Engineer: The target is a Phage-Barnase-EndoU-ColicinE5/D-RelE like nuclease 4 domain-containing protein, possibly just one domain of it: MDLKEIIQDYHLNFDSKKCKIETGYKQMPFFLVSFTLNDLFHLLGIHKLKTDYRASTWIEAVASDKFVLENYKKHQNYFDIIPRIQNYEFLYEIFYAAKLKVCILEKDLSRNTMKLSVVFYKYDKKKTVVIGLKKDKKRGYFIPATLHVNRNNPYKRYRQTVVTAISWI

The starting design is a 66-residue minibinder: MSPFRKFRKRFYKKVNRLLRSSSSSSGSSSASFLRLSPEERRRLQALFQRELQEFYRQNPGYRFPF

Modelled complex:
């Protein structure tokens, strides 16, 4: 999938929706995830290109061909974005296909420099694909904040929390 | 390829056929994306939900039991 296809897909199937995630952790029996089209800017790492675009202006720039990712091939962070695009489907494996039955909560994260509240990961083909959620300070729900791909598995030894149900509201 | 990935590919083949047949526009995917009316968007969302429910019926391990 290219960027335009990802934007269309996210707009159709994620944007303006909420997902309820139920857990086996007594003190957080559930949490809500809210999705907006603007999530893609940080989710795919476009902010690391340090353009003048904001999340909303970037979406429009892609749609109108003002933003073309290939024009950034020489940028030091270009190769960080490509694996994120290639692994966009991990969102579906979590939220639509129920392929992950565990997550990692903030209480169990060490060295949490990204300030993630929830982590989902899979180890596949010698790489770890990670989706991190952050809490929205004003509204109390979580948002998809980052999708990233590591060559090691930094989350392998962390305590996991059982996901008992996922439903769309 | 996983059953869910196959499902998504089939779905977008249907969407691309519908967008191509419903419009005489160039075929720029960004133009198609931006030109969807609210009704067309709701129609595609309804199609996805219908196809997704059929997928869950055929693949019960892909949803939680509720």
């Amino acid at each position: 999938m290219d960027l335009k296809e990802i934007i269309q897909d996210y707009h159709l199937n994620f944007d303006s929706k909420k997902c309820k995630i139920e857990t086996g952790y007594k003190q957080m029996p559930f949490f809500l995830v809210s999705f907006t089209l603007n999530d893609l800017f940080h989710l795919l790492g476009i902010h690391k290109l340090k353009t003048d675009y904001r999340a909303s202006t970037w979406i429009e720039a892609v749609a109108s061909d003002k933003f073309v990712l290939e024009n950034y091939k020489k940028h030091q962070n270009y190769f960080d974005i490509i694996p994120r695009i290639q692994n966009y489907e991990f969102l579906y494996e979590i939220f639509y296909a129920a392929k992950l039955k565990v997550c990692i909560l903030e209480k169990d994260l060490s060295r949490n420099t990204m300030k993630l509240s929830v982590v989902f990961y899979k180890y596949d083909k010698k790489k770890t694909v990670v989706i991190g959620l952050k809490k929205d300070k004003k509204r109390g729900y979580f948002i998809p904040a980052t999708l990233h791909v590591n060559r090691n598995n930094p989350y392998k030894r962390y305590r996991q929390t059982v996901v008992t149900a996922i439903s769309w509201i | 390829m996983s059953p869910f990935r196959k499902f998504r590919k089939r779905f977008y083949k249907k969407v691309n056929r519908l967008l191509r047949s419903s419009s005489s526009s160039s075929g720029s995917s960004s133009a198609s994306f931006l030109r969807l009316s609210p009704e067309e968007r709701r129609r595609l969302q309804a199609l996805f939900q219908r196809e997704l429910q059929e997928f869950y019926r055929q693949n019960p391990g892909y949803r939680f039991p509720f």

Where does it sit?

Analyst: Its three helices meet a mostly helical surface around the target's Leu12, Ala63, Tyr92 and Tyr96, while its tail reaches the target's Val163 to Ile166. Every structure and binding effect here is computed, and none is measured. Each step is compared with the reference, the best design so far.

Engineer: Take L52K. Leu52, in the binder's third helix, rests against the target's Tyr96.

Analyst: The variant underperforms in silico, and the model cannot place it reliably. A charged lysine is probably a poor substitute for leucine against an aromatic ring.

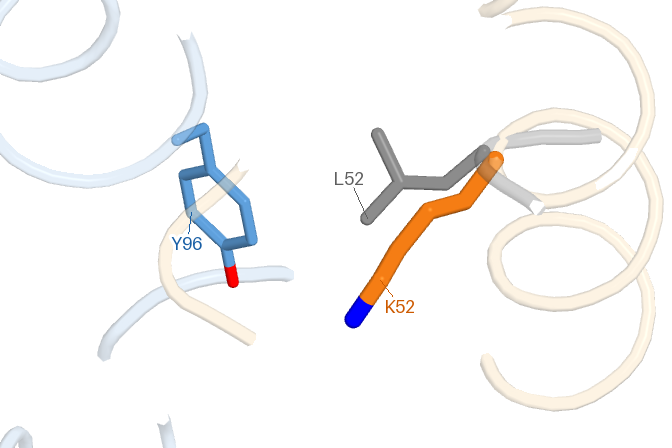
L52K near the target's Tyr96, overlaid on the earlier design's pose, with the old side chain gray, the new one orange and target residues blue. Only one of the repeated predictions is pictured each time, with dashes for its possible hydrogen bonds; the text counts only contacts that most of the models share.

Engineer: What about R5E? Arg5, in the first helix, forms a salt bridge with the target's Glu89.

Analyst: Predicted binding is about the same. The glutamate makes no lasting target contact, so that salt bridge seems dispensable. The reference keeps arginine.

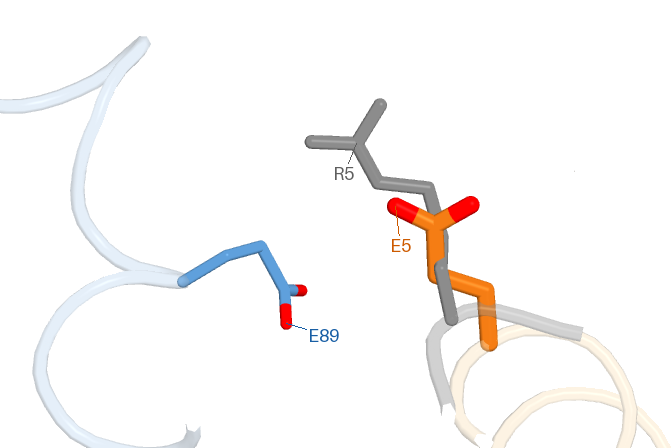
R5E beside the target's Glu89.

Engineer: F33E changes a second-helix ring that lies against the target's Ile7, Gln8 and Ala63.

Analyst: It comes out behind in the prediction, with no dependable pose. Covering that patch with a carboxylate may cost too much in lost hydration.

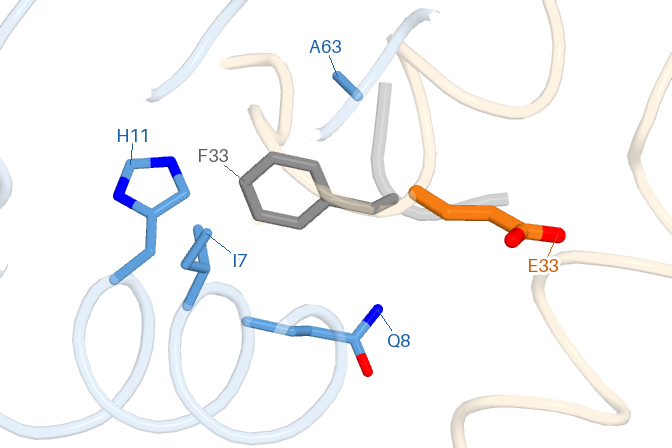
F33E with the target's Ile7, Gln8, His11 and Ala63.

Engineer: And F11I? The first helix's Phe11 touches the target's Leu12.

Analyst: This one is less likely to bind, by the model, and its placement is uncertain. Isoleucine is hydrophobic too, but being shorter and branched near the backbone, it may not fill the same space.

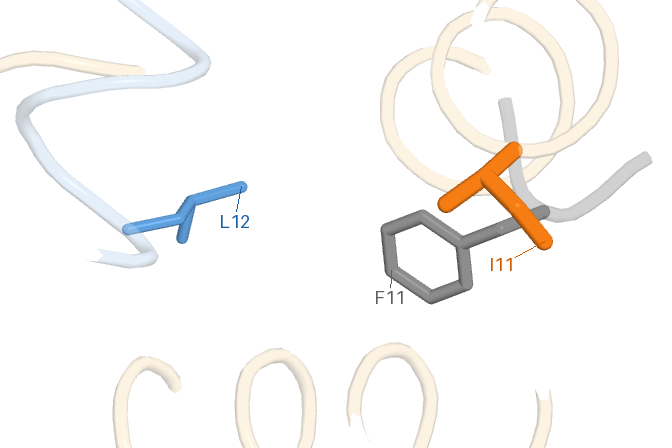
F11I next to the target's Leu12.

Engineer: Consider F4L with F48V. Phe4, in the first helix, meets the target's Tyr92 and Ala97; Phe48, in the third, meets its Asn13 and Tyr96.

Analyst: The pair is predicted to weaken binding, and no trustworthy pose emerges. Both swaps shrink an aromatic side chain, but this step cannot divide the blame.

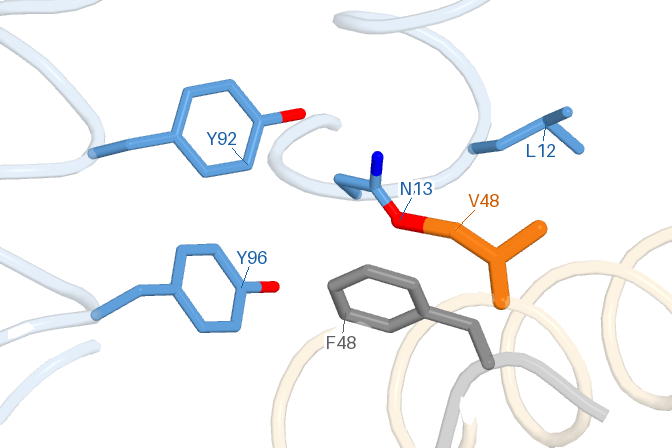
F48V among the target's Leu12, Asn13, Tyr92 and Tyr96.

Engineer: How does Q45L fare? Gln45, in the third helix, leans on the target's Leu12.

Analyst: It underperforms in silico. Leucine against leucine sounds compatible, yet the model finds no clear arrangement, leaving no contacts to explain why.

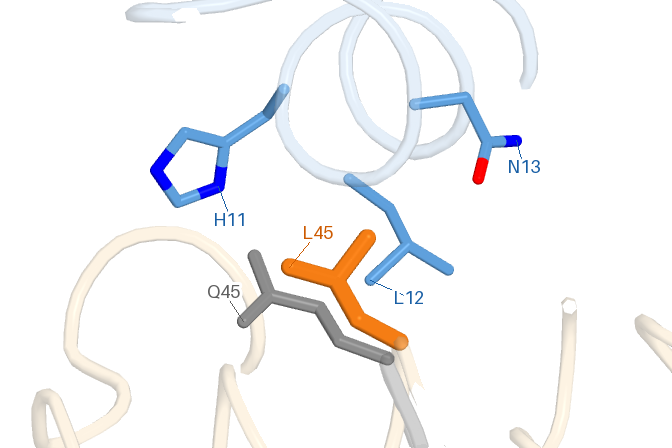
Q45L near the target's His11, Leu12 and Asn13.

Engineer: F48Y adds a hydroxyl to the ring that touches the target's Asn13 and Tyr96.

Analyst: The prediction puts it behind, without a reliable pose. The hydroxyl may lack room or a hydrogen-bond partner.

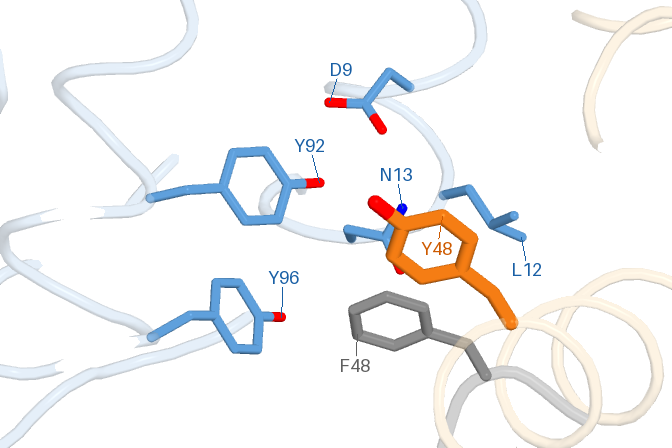
F48Y with the target's Asp9, Leu12, Asn13, Tyr92 and Tyr96.

Engineer: Then S30L. Ser30, in the second helix, hydrogen-bonds to the backbone of the target's Ala63.

Analyst: It outperforms the reference in silico by a wide margin and replaces it. Leu30 nestles among the target's Lys4, Ile7, Gln8, Val62 and Ala63, and burying that largely nonpolar surface likely outweighs the lost hydrogen bond. The binder's Arg8 also gains a salt bridge to the target's Glu5 and contact with its Tyr88.

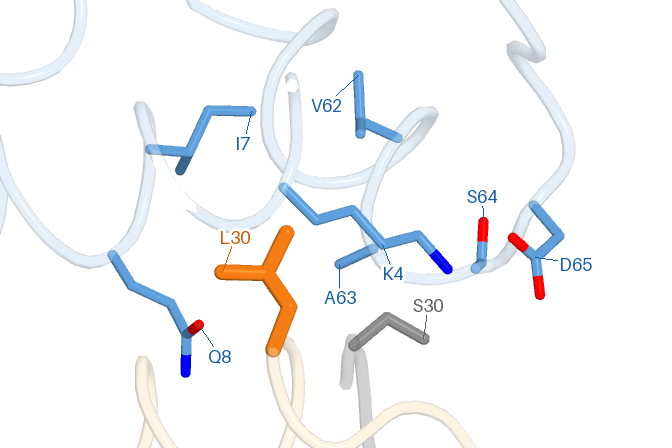
S30L amid the target's Lys4, Ile7, Gln8, Val62 and Ala63.

Engineer: What of L30A with R41K? Leu30 fills that patch, and the third helix's Arg41 lies against the target's His11.

Analyst: Together they are predicted to weaken binding greatly. Ala30 retains only the target's Lys4 and Ala63, while Lys41 adds a hydrogen bond to the target's His11 backbone and a salt bridge to its Asp15. Lost packing at position 30 is the likelier cause, though neither swap is tested alone.

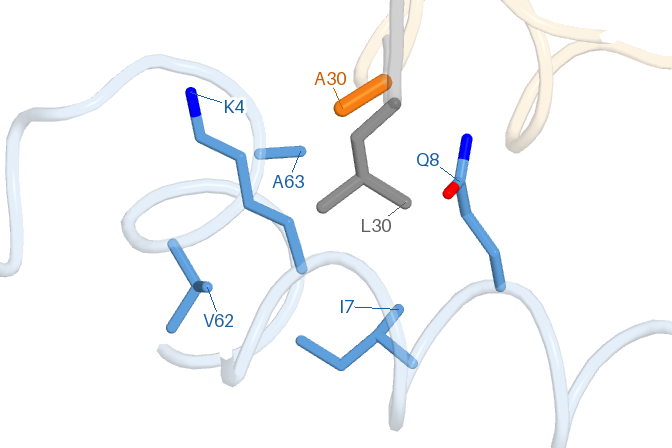
L30A with the target's Lys4, Ile7, Gln8, Val62 and Ala63.

Engineer: Take S2A with F4Y. The binder's Ser2, in a loop, grazes the target's Glu89, and Phe4 now sits against its Glu89 and Tyr92.

Analyst: This variant falls far behind in the prediction. Ala2 has no stable contact, Tyr4 keeps Glu89 but loses Tyr92, and the binder's Arg8 loses its new partners. The hydroxyl may displace the first helix, but the swaps cannot be separated.

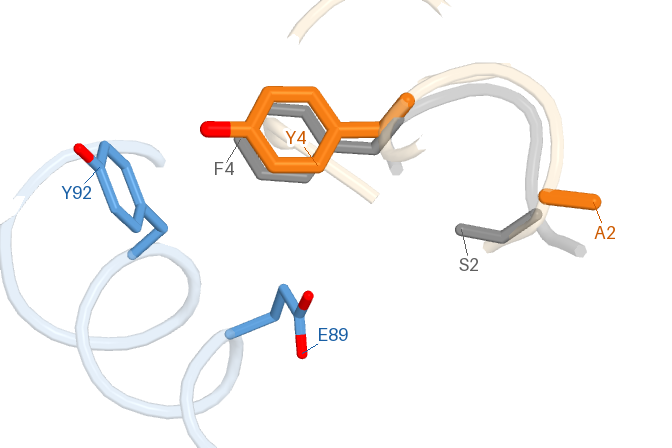
F4Y and S2A near the target's Glu89 and Tyr92.

Engineer: What does R8F do? Arg8, in the first helix, has that salt bridge to the target's Glu5 and touches its Asp9 and Tyr88.

Analyst: It is more likely to bind, by the model, and becomes the reference. Phe8 lies against the target's Met1, Glu5, Asp9 and Tyr88, and the binder's Leu52 gains contact with the target's Tyr96. Despite the nearby acids, this spot seems to reward a flat hydrophobic face over a positive charge.

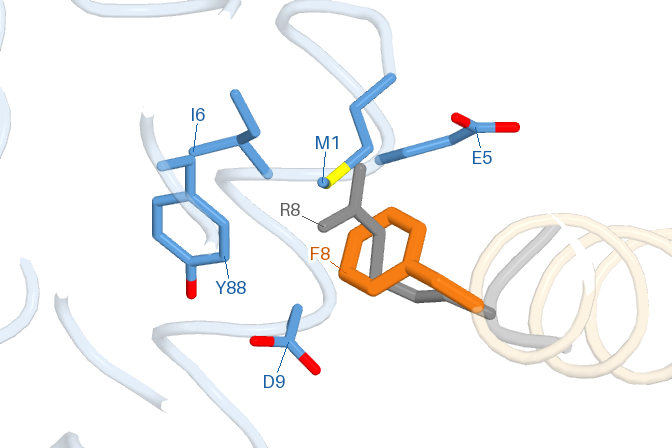
R8F among the target's Met1, Glu5, Ile6, Asp9 and Tyr88.

Engineer: And Y12D? The first helix's Tyr12 covers the target's Gln8, Asp9 and Leu12, hydrogen-bonding to its Asp9 and Asn13.

Analyst: The model makes it much less likely to bind. Asp12 hydrogen-bonds to the target's Gln8 but brings negative charge close to its Glu5. Repulsion probably compounds the loss of the ring and its hydrogen bonds.

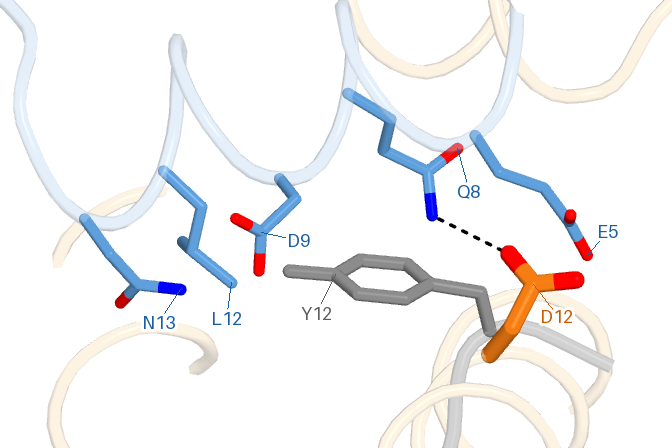
Y12D with the target's Glu5, Gln8, Asp9, Leu12 and Asn13.

Engineer: What about F48V alone? In this reference, Phe48 contacts the target's Asn13 and Tyr92.

Analyst: It underperforms heavily in silico, with no convincing pose. Valine may leave a cavity. Since tyrosine also falls behind, the position appears to need a large, wholly nonpolar side chain.

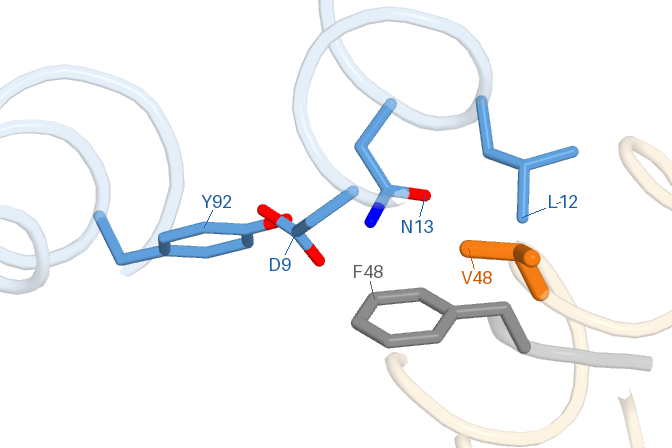
F48V beside the target's Asp9, Leu12, Asn13 and Tyr92.

Engineer: Consider F33H. Phe33 now rests on the target's Gln8, His11 and Leu12.

Analyst: The prediction is roughly level, so phenylalanine stays. His33 loses the target's Leu12 but touches and hydrogen-bonds to its Gln8 and His11, which may compensate. Given the glutamate result, polarity seems tolerable here when it comes as a largely neutral ring.

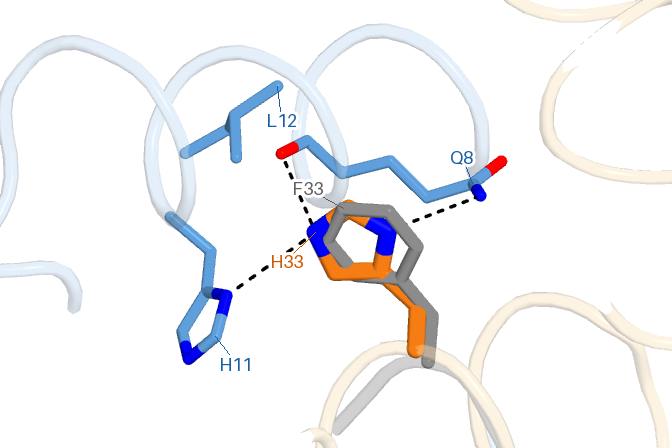
F33H near the target's Gln8, His11 and Leu12.

Engineer: Take Q45A with R63I. Gln45 touches the target's Leu12 and now hydrogen-bonds to its backbone; the binder's Arg63, in the tail, only brushes the target's Ala97.

Analyst: The pair comes out ahead in the prediction, and both swaps enter the reference. Ala45 keeps the contact with Leu12 without the hydrogen bond, and Ile63 still just skims Ala97. Alanine may suit the helix and a space too tight for leucine, but the contacts show no clear gain and neither swap can be credited alone.

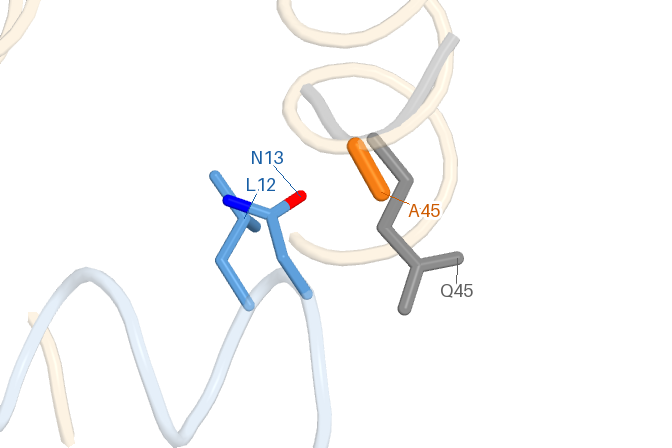
Q45A beside the target's Leu12 and Asn13.

Engineer: And A31L? Ala31, in the second helix, scarcely reaches the target's Ala63.

Analyst: It performs about equally in silico. Leu31 does settle against Ala63, but that contact may be too peripheral to matter, and alanine stays.

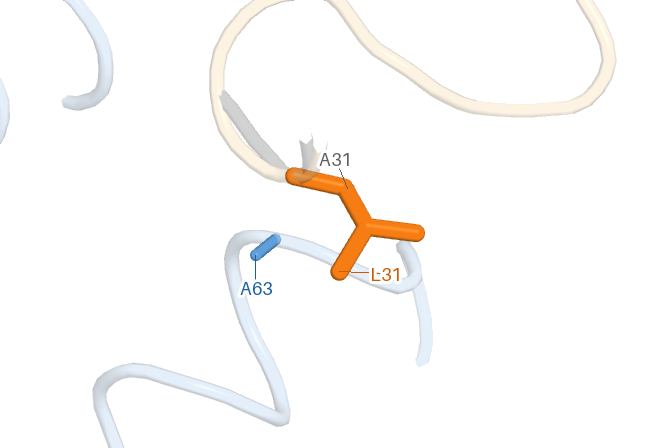
A31L next to the target's Ala63.

Engineer: Which design is best overall?

Analyst: The one carrying S30L, R8F, Q45A and R63I. It comes out far ahead of the start in the prediction, with a confidently modelled interface: MSPFRKFFKRFYKKVNRLLRSSSSSSGSSLASFLRLSPEERRRLAALFQRELQEFYRQNPGYIFPF

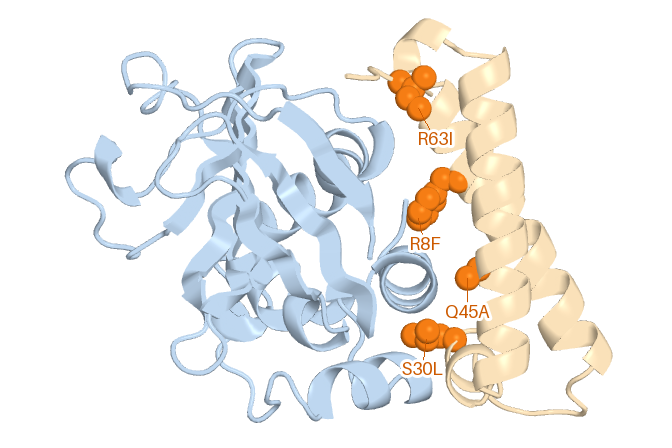
The whole final complex, with the target pale blue, the binder pale orange and side chains that differ from the start as orange spheres.

Engineer: So what does this target want from a binder?

Analyst: The predictions favor well-fitted hydrophobic packing: Leu30 in the patch by the target's Ile7 and Val62, Phe8 by its Met1 and Tyr88, and Phe48 and Leu52 against its Tyr92. Phe4, also against Tyr92, looks worth keeping, though it is only changed in paired swaps. Around the target's Leu12, they favor Phe11, phenylalanine or histidine at 33, probably a small residue at 45, and Tyr12, whose hydroxyl finds polar partners. The tail's Phe66 covers the target's Val163 to Ile166, but its importance is untested.

They disfavor acids at binder positions 12 and 33, lysine at 52, leucine at 45, isoleucine at 11, and either shrinking Phe48 or adding a hydroxyl to it. Charge at 5 and extra bulk at 31 make little predicted difference.